# Designing a helical minibinder for a viral tail assembly chaperone

The target is a tail assembly chaperone from a viral metagenome, possibly just one domain of it: MNLLAKAEPTYLKLADGEDYEIPVLNLTTLANIEKTMGFGLARLQTKMIEETATTLRLTIYALLHETNPKLSLEEVGELVTFDVMKDVSEVLSKVLSIAM

The starting minibinder has 87 residues: DEEAKKEFAEAVERYLEEVERGNEEMEEAKKRLKERLEEVLEGGVSEEEREKAEEMYEVIIGWFDAFSDLVALATKEIEKEERRIAR

Modelled complex:
């Protein structure tokens, strides 16, 4: 049993090998993500189907923006390679299954 | 305030309708993606080409699932807030 304060941030590793923190997902941070993306999460699935690459890049950018404000959308697009897409989806699925 | 509660409930209803439509579209998209993979494989591909096609399929399905999970989490949080306000 660890006696230290518990903070378990989640990180996404991008193509530069660096770890980027994503925020704890709650109504406040989810609303910030929607504001950054420019559309509500209810439309995310439709957007993914219609504009897959654009939506992927935008969503990863939005997930990272609050905690990594200097990271631009262009930089995210360069750092999200095919291998990164696979790794990030697995990390995100684990984080979301725990939160659920 | 009763007017604010009504407006929020209506917004949640619209949100849930959009999510349901998205869920239906996602199921259809997964079916079409699977059919496209099968068509590629039936077209006579090398072992390397087969492995690449299957990997691409798996990656895309993984993101479909991750985004569906994100939407489900958002829905859970919104429904929890709706119950809090309705009290």
């Amino acid at each position: 049993m660890n006696l230290l304060a518990k903070a378990e941030p989640t990180y996404l590793k991008l193509a530069d090998g660096e770890d980027y923190e994503i925020p704890v997902l709650n109504l406040t941070t989810l609303a910030n993500i929607e504001k950054t993306m420019g559309f509500g999460l209810a439309r995310l699935q439709t957007k993914m189907i219609e504009e897959t690459a654009t939506t992927l890049r935008l969503t990863i950018y939005a997930l990272l923006h609050e905690t990594n404000p200097k990271l631009s959308l262009e930089e995210v697009g360069e750092l999200v390679t095919f291998d990164v897409m696979k790794d990030v989806s697995e990390v995100l699925s684990k984080v979301l299954s725990i939160a659920m | 305030d009763e007017e604010a509660k009504k407006e929020f409930a209506e917004a949640v209803e619209r949100y849930l309708e959009e999510v349901e439509r998205g869920n239906e579209e996602m199921e259809e998209a997964k079916k079409r993606l699977k059919e496209r993979l099968e068509e590629v494989l039936e077209g006579g591909v090398s072992e390397e080409e087969r492995e690449k096609a299957e990997e691409m399929y798996e990656v895309i399905i993984g993101w479909f699932d991750a985004f569906s999970d994100l939407v489900a989490l958002a829905t859970k949080e919104i429904e929890k807030e709706e119950r809090r306000i309705a009290r």

The site is mostly helical. Binder helix 1 runs past target Ala42, Gln45, Thr46 and Ile49, while helix 2 lies along a largely nonpolar surface that includes target Leu41, Leu44, Met48, Phe82, Leu92 and Leu96. The structures and every shift in binding come from computation, and no experiment has checked them.

All mutations are in the binder. Each design is built from and compared with the reference, the best design so far.

## Helix 2 and its neighbors

What does F67K+S68P do in the middle of helix 2?

It is predicted to impair binding severely, and the starting design remains the reference. Binder Phe67 sits against target Leu44, Met48, Leu56 and Thr59, and binder Ser68 hydrogen-bonds to target Gln45. The mutant cannot be placed reliably. A charge among nonpolar residues or a helix-breaking proline could each be responsible.

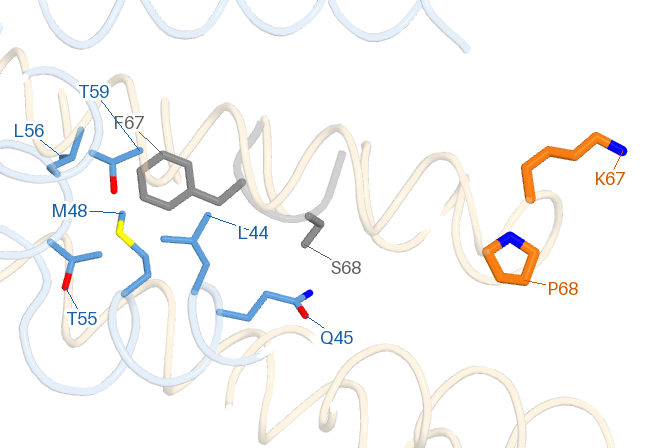
F67K+S68P, overlaid on the earlier pose near target Leu44, Gln45 and Met48, with old side chains gray, new ones orange and target residues blue. Throughout, dashed lines are the polar contacts of just the one model drawn; the text follows the consensus of the predictions, so the two can differ.

How does K76I fare farther along the helix?

Predicted binding is essentially unchanged, so the mutation is not kept. Isoleucine trades the lysine's hydrogen bond to the backbone of target Met100 for packing against that residue, while binder Leu70 loses touch with target Leu96. The hydrogen bond appears replaceable.

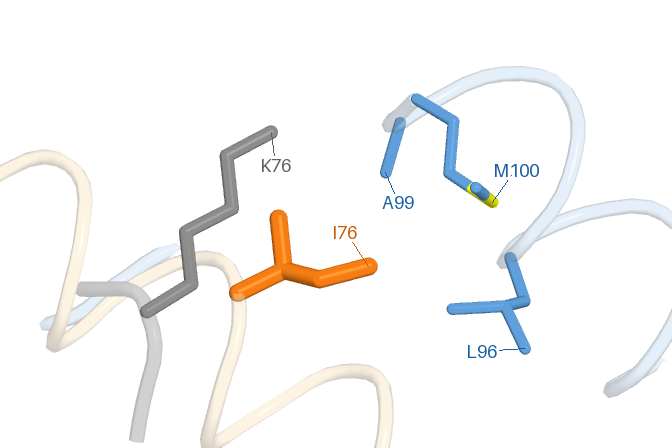
K76I beside target Leu96, Ala99 and Met100.

What follows from M26A+L70H, with a mutation in each helix?

The pair is predicted to impair binding greatly and is discarded. Binder Met26 rests on target Gln45, and binder Leu70 on target Leu41 and Leu96; the mutant has no dependable pose. Polar histidine probably suits those leucines poorly, though shortening residue 26 may also matter.

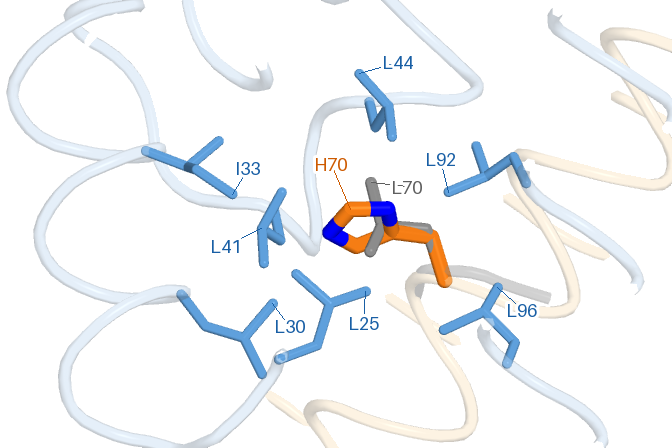
L70H among target Leu41, Leu44, Leu92 and Leu96.

Do the conservative mutations Y15F+D69E make a difference?

They are predicted to improve binding, and this design becomes the reference. Binder Phe15 touches target Ala42 as tyrosine did. The longer Glu69 keeps aspartate's contact with target Leu96 and adds a hydrogen bond to target Ser93. Elsewhere, binder Glu58 forms a salt bridge with target Lys86, and binder Glu55 no longer lies close to the like-charged target Asp83. The gain cannot be assigned to either mutation alone.

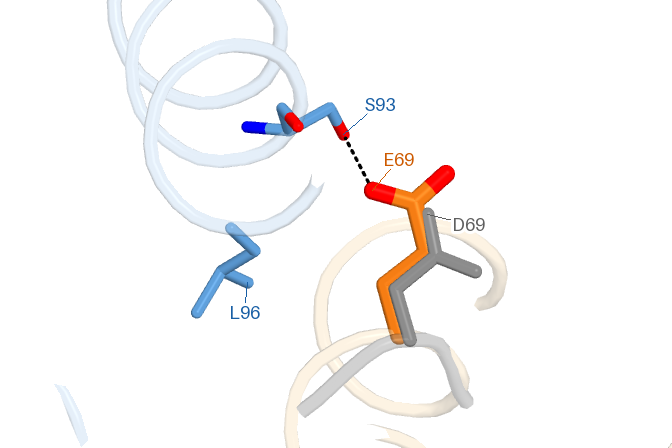
D69E beside target Ser93 and Leu96.

What about E69M+L70P at adjacent positions?

A large loss of binding is predicted, and the reference stands. Methionine cannot reproduce Glu69's hydrogen bond to target Ser93, and proline replaces a leucine nestled against target Leu41, Leu44 and Leu96. No reliable complex emerges. Proline, lacking a backbone NH, probably disrupts the helix.

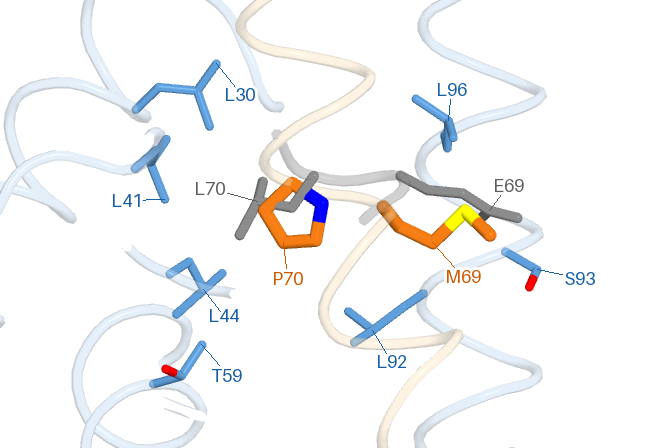
E69M+L70P near target Leu41, Leu44, Ser93 and Leu96.

## Around target Met48 and Met100

How do the tyrosines of F67Y+K76Y perform?

They are predicted to impair binding and are dropped. Binder Tyr67 retains most of phenylalanine's packing and hydrogen-bonds to target Thr59 and the backbone of target Thr55. Binder Tyr76, however, loses the lysine's hold on target Met100, and binder Trp63 and Leu70 lose target Leu92 and Leu41, respectively. The new hydrogen bonds may not repay the costs of burying a hydroxyl and losing packing.

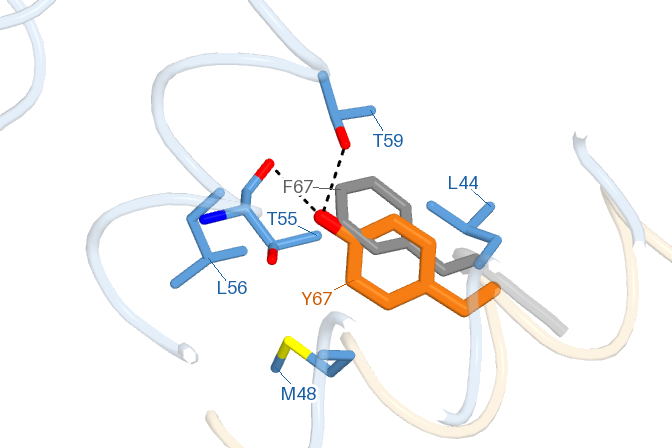
F67Y among target Met48, Thr55, Leu56 and Thr59.

Where does N23S+L73M lead?

This design is also predicted to impair binding, so it is set aside. Binder Ser23 preserves asparagine's hydrogen bonding to target Gln45. Binder Met73 keeps target Leu25 but loses target Met100, as does binder Ala72, and Glu69's hydrogen bond disappears. The contacts point toward position 73 without isolating it.

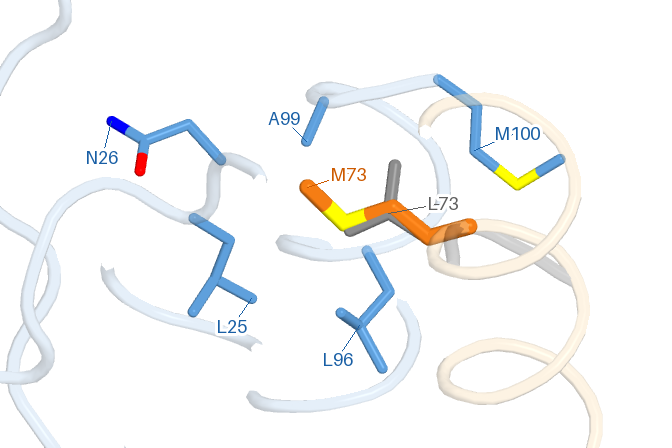
L73M near target Leu25, Ala99 and Met100.

What is the effect of E18F+F67L?

Predicted binding holds about level, and neither mutation is retained. Binder Phe18 touches target Ala42 as glutamate did. Binder Leu67 keeps target Leu44 and Met48 but no longer reaches target Thr55, Leu56 or Thr59. Binder Trp63 picks up Thr59 while losing target Leu92. An aromatic ring at 67 seems dispensable.

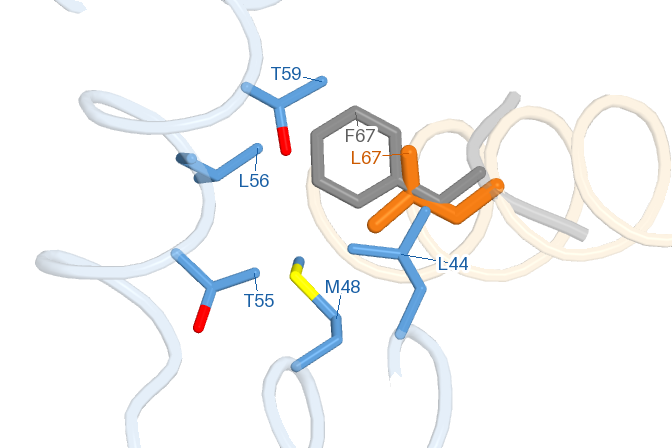
F67L near target Leu44, Met48 and Leu56.

And M56E+F67A?

This pair is predicted to improve binding, making it the new reference. Binder Glu56 lies against target Phe82, as methionine did. Binder Ala67 touches only target Leu44, Gln45 and Met48, while binder Trp63 gains target Met48 and Thr59. A small residue at 67 may let the tryptophan settle more fully, although a contribution from M56E cannot be excluded.

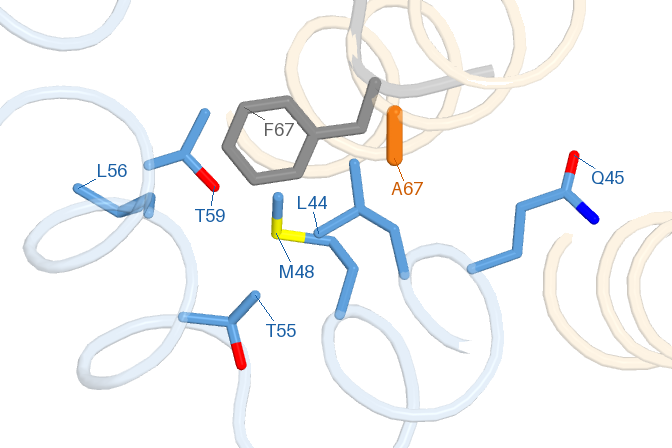
F67A near target Leu44, Gln45 and Met48.

## Along both binder helices

Does V19M+E81L shift anything?

The prediction hardly moves, and the reference stays. Binder Met19 only grazes target Ala42, which valine packed against, and binder Leu81 meets target Leu27 as glutamate did. Binder Leu73 gains target Leu30 and Met100, while Glu69 loses target Ser93. These changes may offset one another.

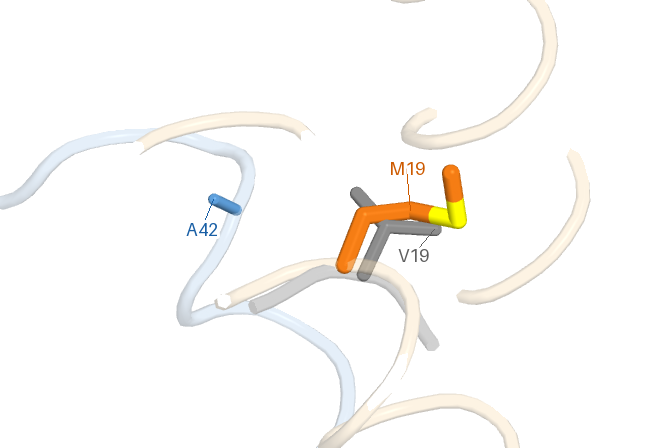
V19M beside target Ala42.

How does A29M+A74S compare?

It is predicted to impair binding and is not adopted. Binder residues 29 and 74 still touch target Ile49 and Leu41, respectively, but binder Trp63 loses target Met48 and Thr59, and binder Ala67 loses target Gln45. Extra bulk at 29 might shift the helices, or serine's hydroxyl may sit poorly against leucine.

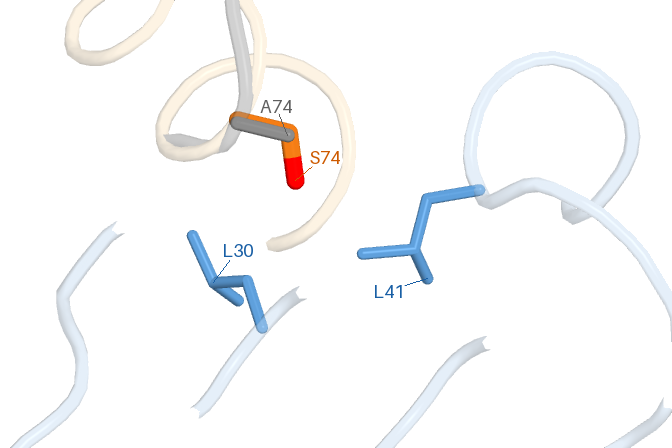
A74S near target Leu30 and Leu41.

What does A66V do on its own?

It is predicted to improve binding and is carried into the reference. Alanine only brushes target Leu96, whereas valine packs against target Ser89 and Leu92. Binder Leu73 and Glu77 also gain target Met100 and Asn26, though binder Val71 loses target Leu44. The added methyl groups probably fill spare room at the interface.

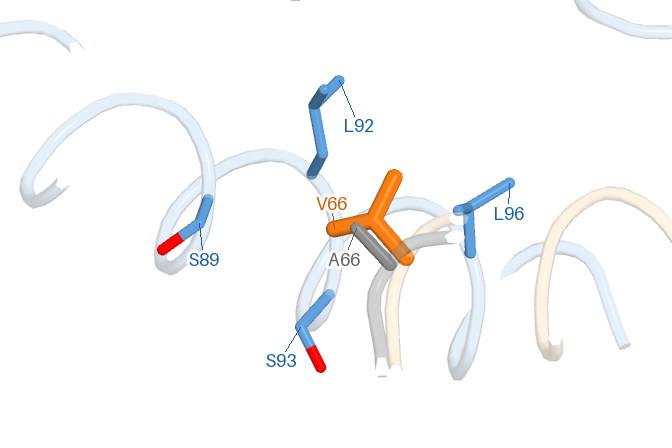
A66V among target Ser89, Leu92, Ser93 and Leu96.

## The rim of the site

What comes of E55T+E69D?

Little changes in predicted binding, and the reference is kept. Binder Thr55 still touches target Phe82 but lacks glutamate's salt bridge to target Lys86. Binder Asp69 keeps target Leu96 and loses Ser93. Neither polar link looks essential, which cautions against crediting the earlier Y15F+D69E gain to the Ser93 hydrogen bond.

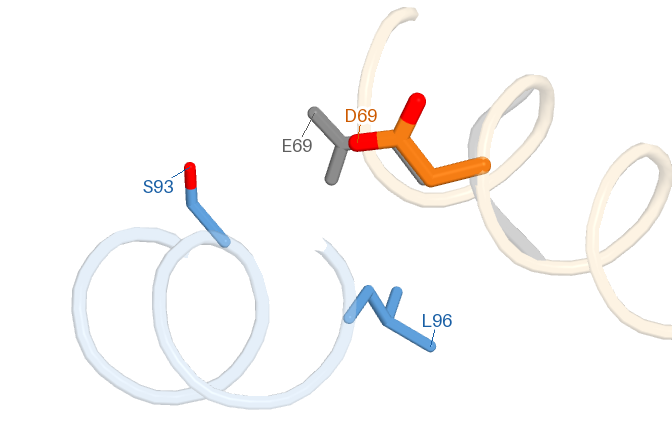
E69D beside target Ser93 and Leu96.

Does E18L matter on helix 1?

No clear effect on binding is predicted, so glutamate stays. Leucine keeps the contact with target Ala42 and adds target Arg43. This spot may be too exposed for extra nonpolar contact to count.

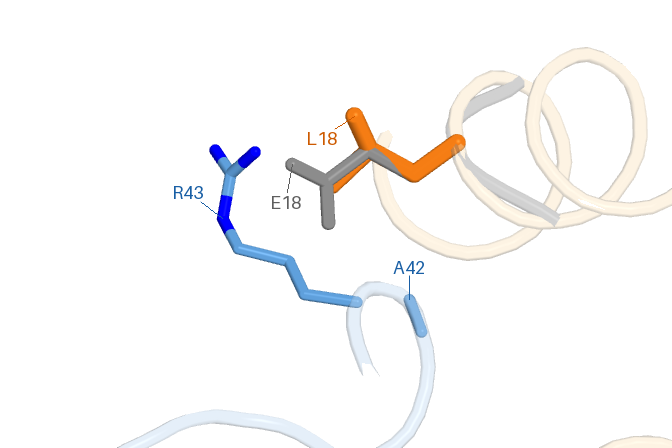
E18L beside target Ala42 and Arg43.

What happens when E18A+E25D shortens these side chains?

The design is predicted to bind about as well and does not replace the reference. Binder Ala18 scarcely reaches target Ala42, and binder Asp25 loses glutamate's hydrogen bond to target Thr46. Both contacts seem to contribute little.

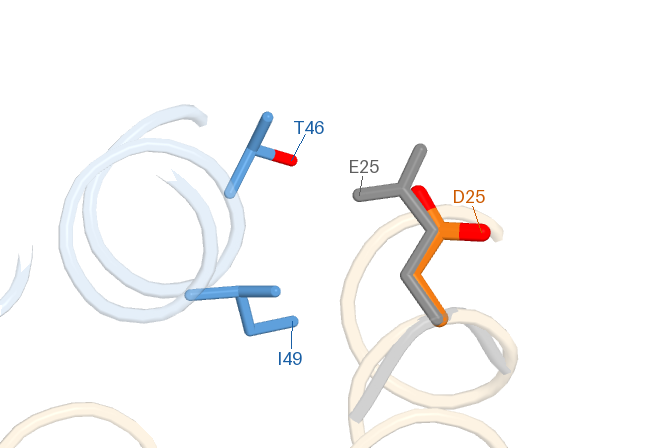
E25D near target Thr46 and Ile49.

How does E55I+A72R turn out?

Predicted binding is again much the same, and the mutations are left out. Binder Ile55 keeps target Phe82 without the salt bridge to target Lys86. Binder Arg72 packs against target Met100, which alanine only skimmed. Both positions appear tolerant, although opposing effects could cancel.

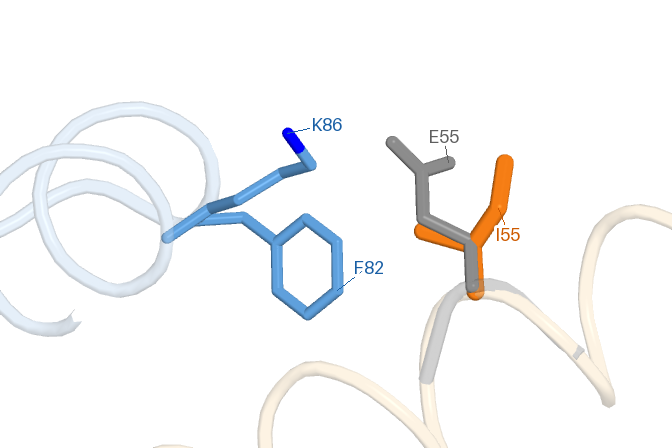
E55I beside target Phe82 and Lys86.

## What the target wants

The best design carries Y15F+M56E+A66V+F67A+D69E. It has a confidently modelled interface and is predicted to bind far better than the start: DEEAKKEFAEAVERFLEEVERGNEEMEEAKKRLKERLEEVLEGGVSEEEREKAEEEYEVIIGWFDVASELVALATKEIEKEERRIAR

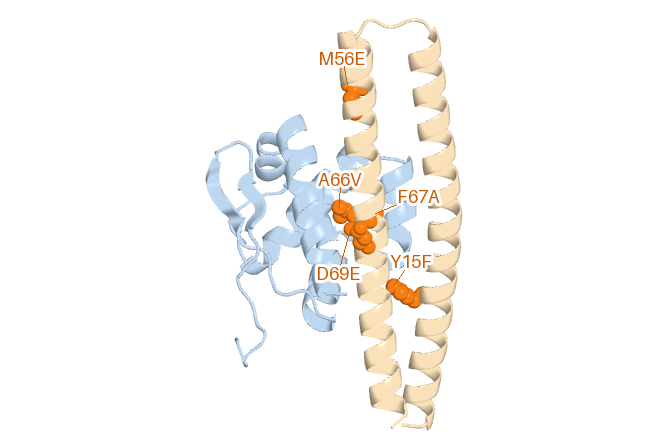
The final complex, with the target pale blue, the binder pale orange and side chains that differ from the start as orange spheres.

The predictions favor a nonpolar core on an unbroken helix 2. Binder Trp63, never mutated here, lies among target Met48, Leu56, Ile60, Met85, Val88 and Leu92 and hydrogen-bonds to the Met85 backbone. Beside it, position 66 favors valine over alanine against target Ser89 and Leu92, the only gain traced to a single mutation. Position 67 needs no ring, and the best design has alanine there.

Paired mutations give more tentative support for keeping binder Leu70 against target Leu41, Leu44 and Leu96, Leu73 against target Leu25 and Met100, and alanines at 29 and 74. Binder Asn23 and Ser68 supply hydrogen bonds to target Gln45, though their value is not isolated.

Binder positions 18, 19, 25, 55, 69, 72 and 81 accept substitutions with little predicted change, as does 76 with isoleucine. The predictions argue against proline within helix 2, and against charged or polar side chains at the core positions 67 and 70.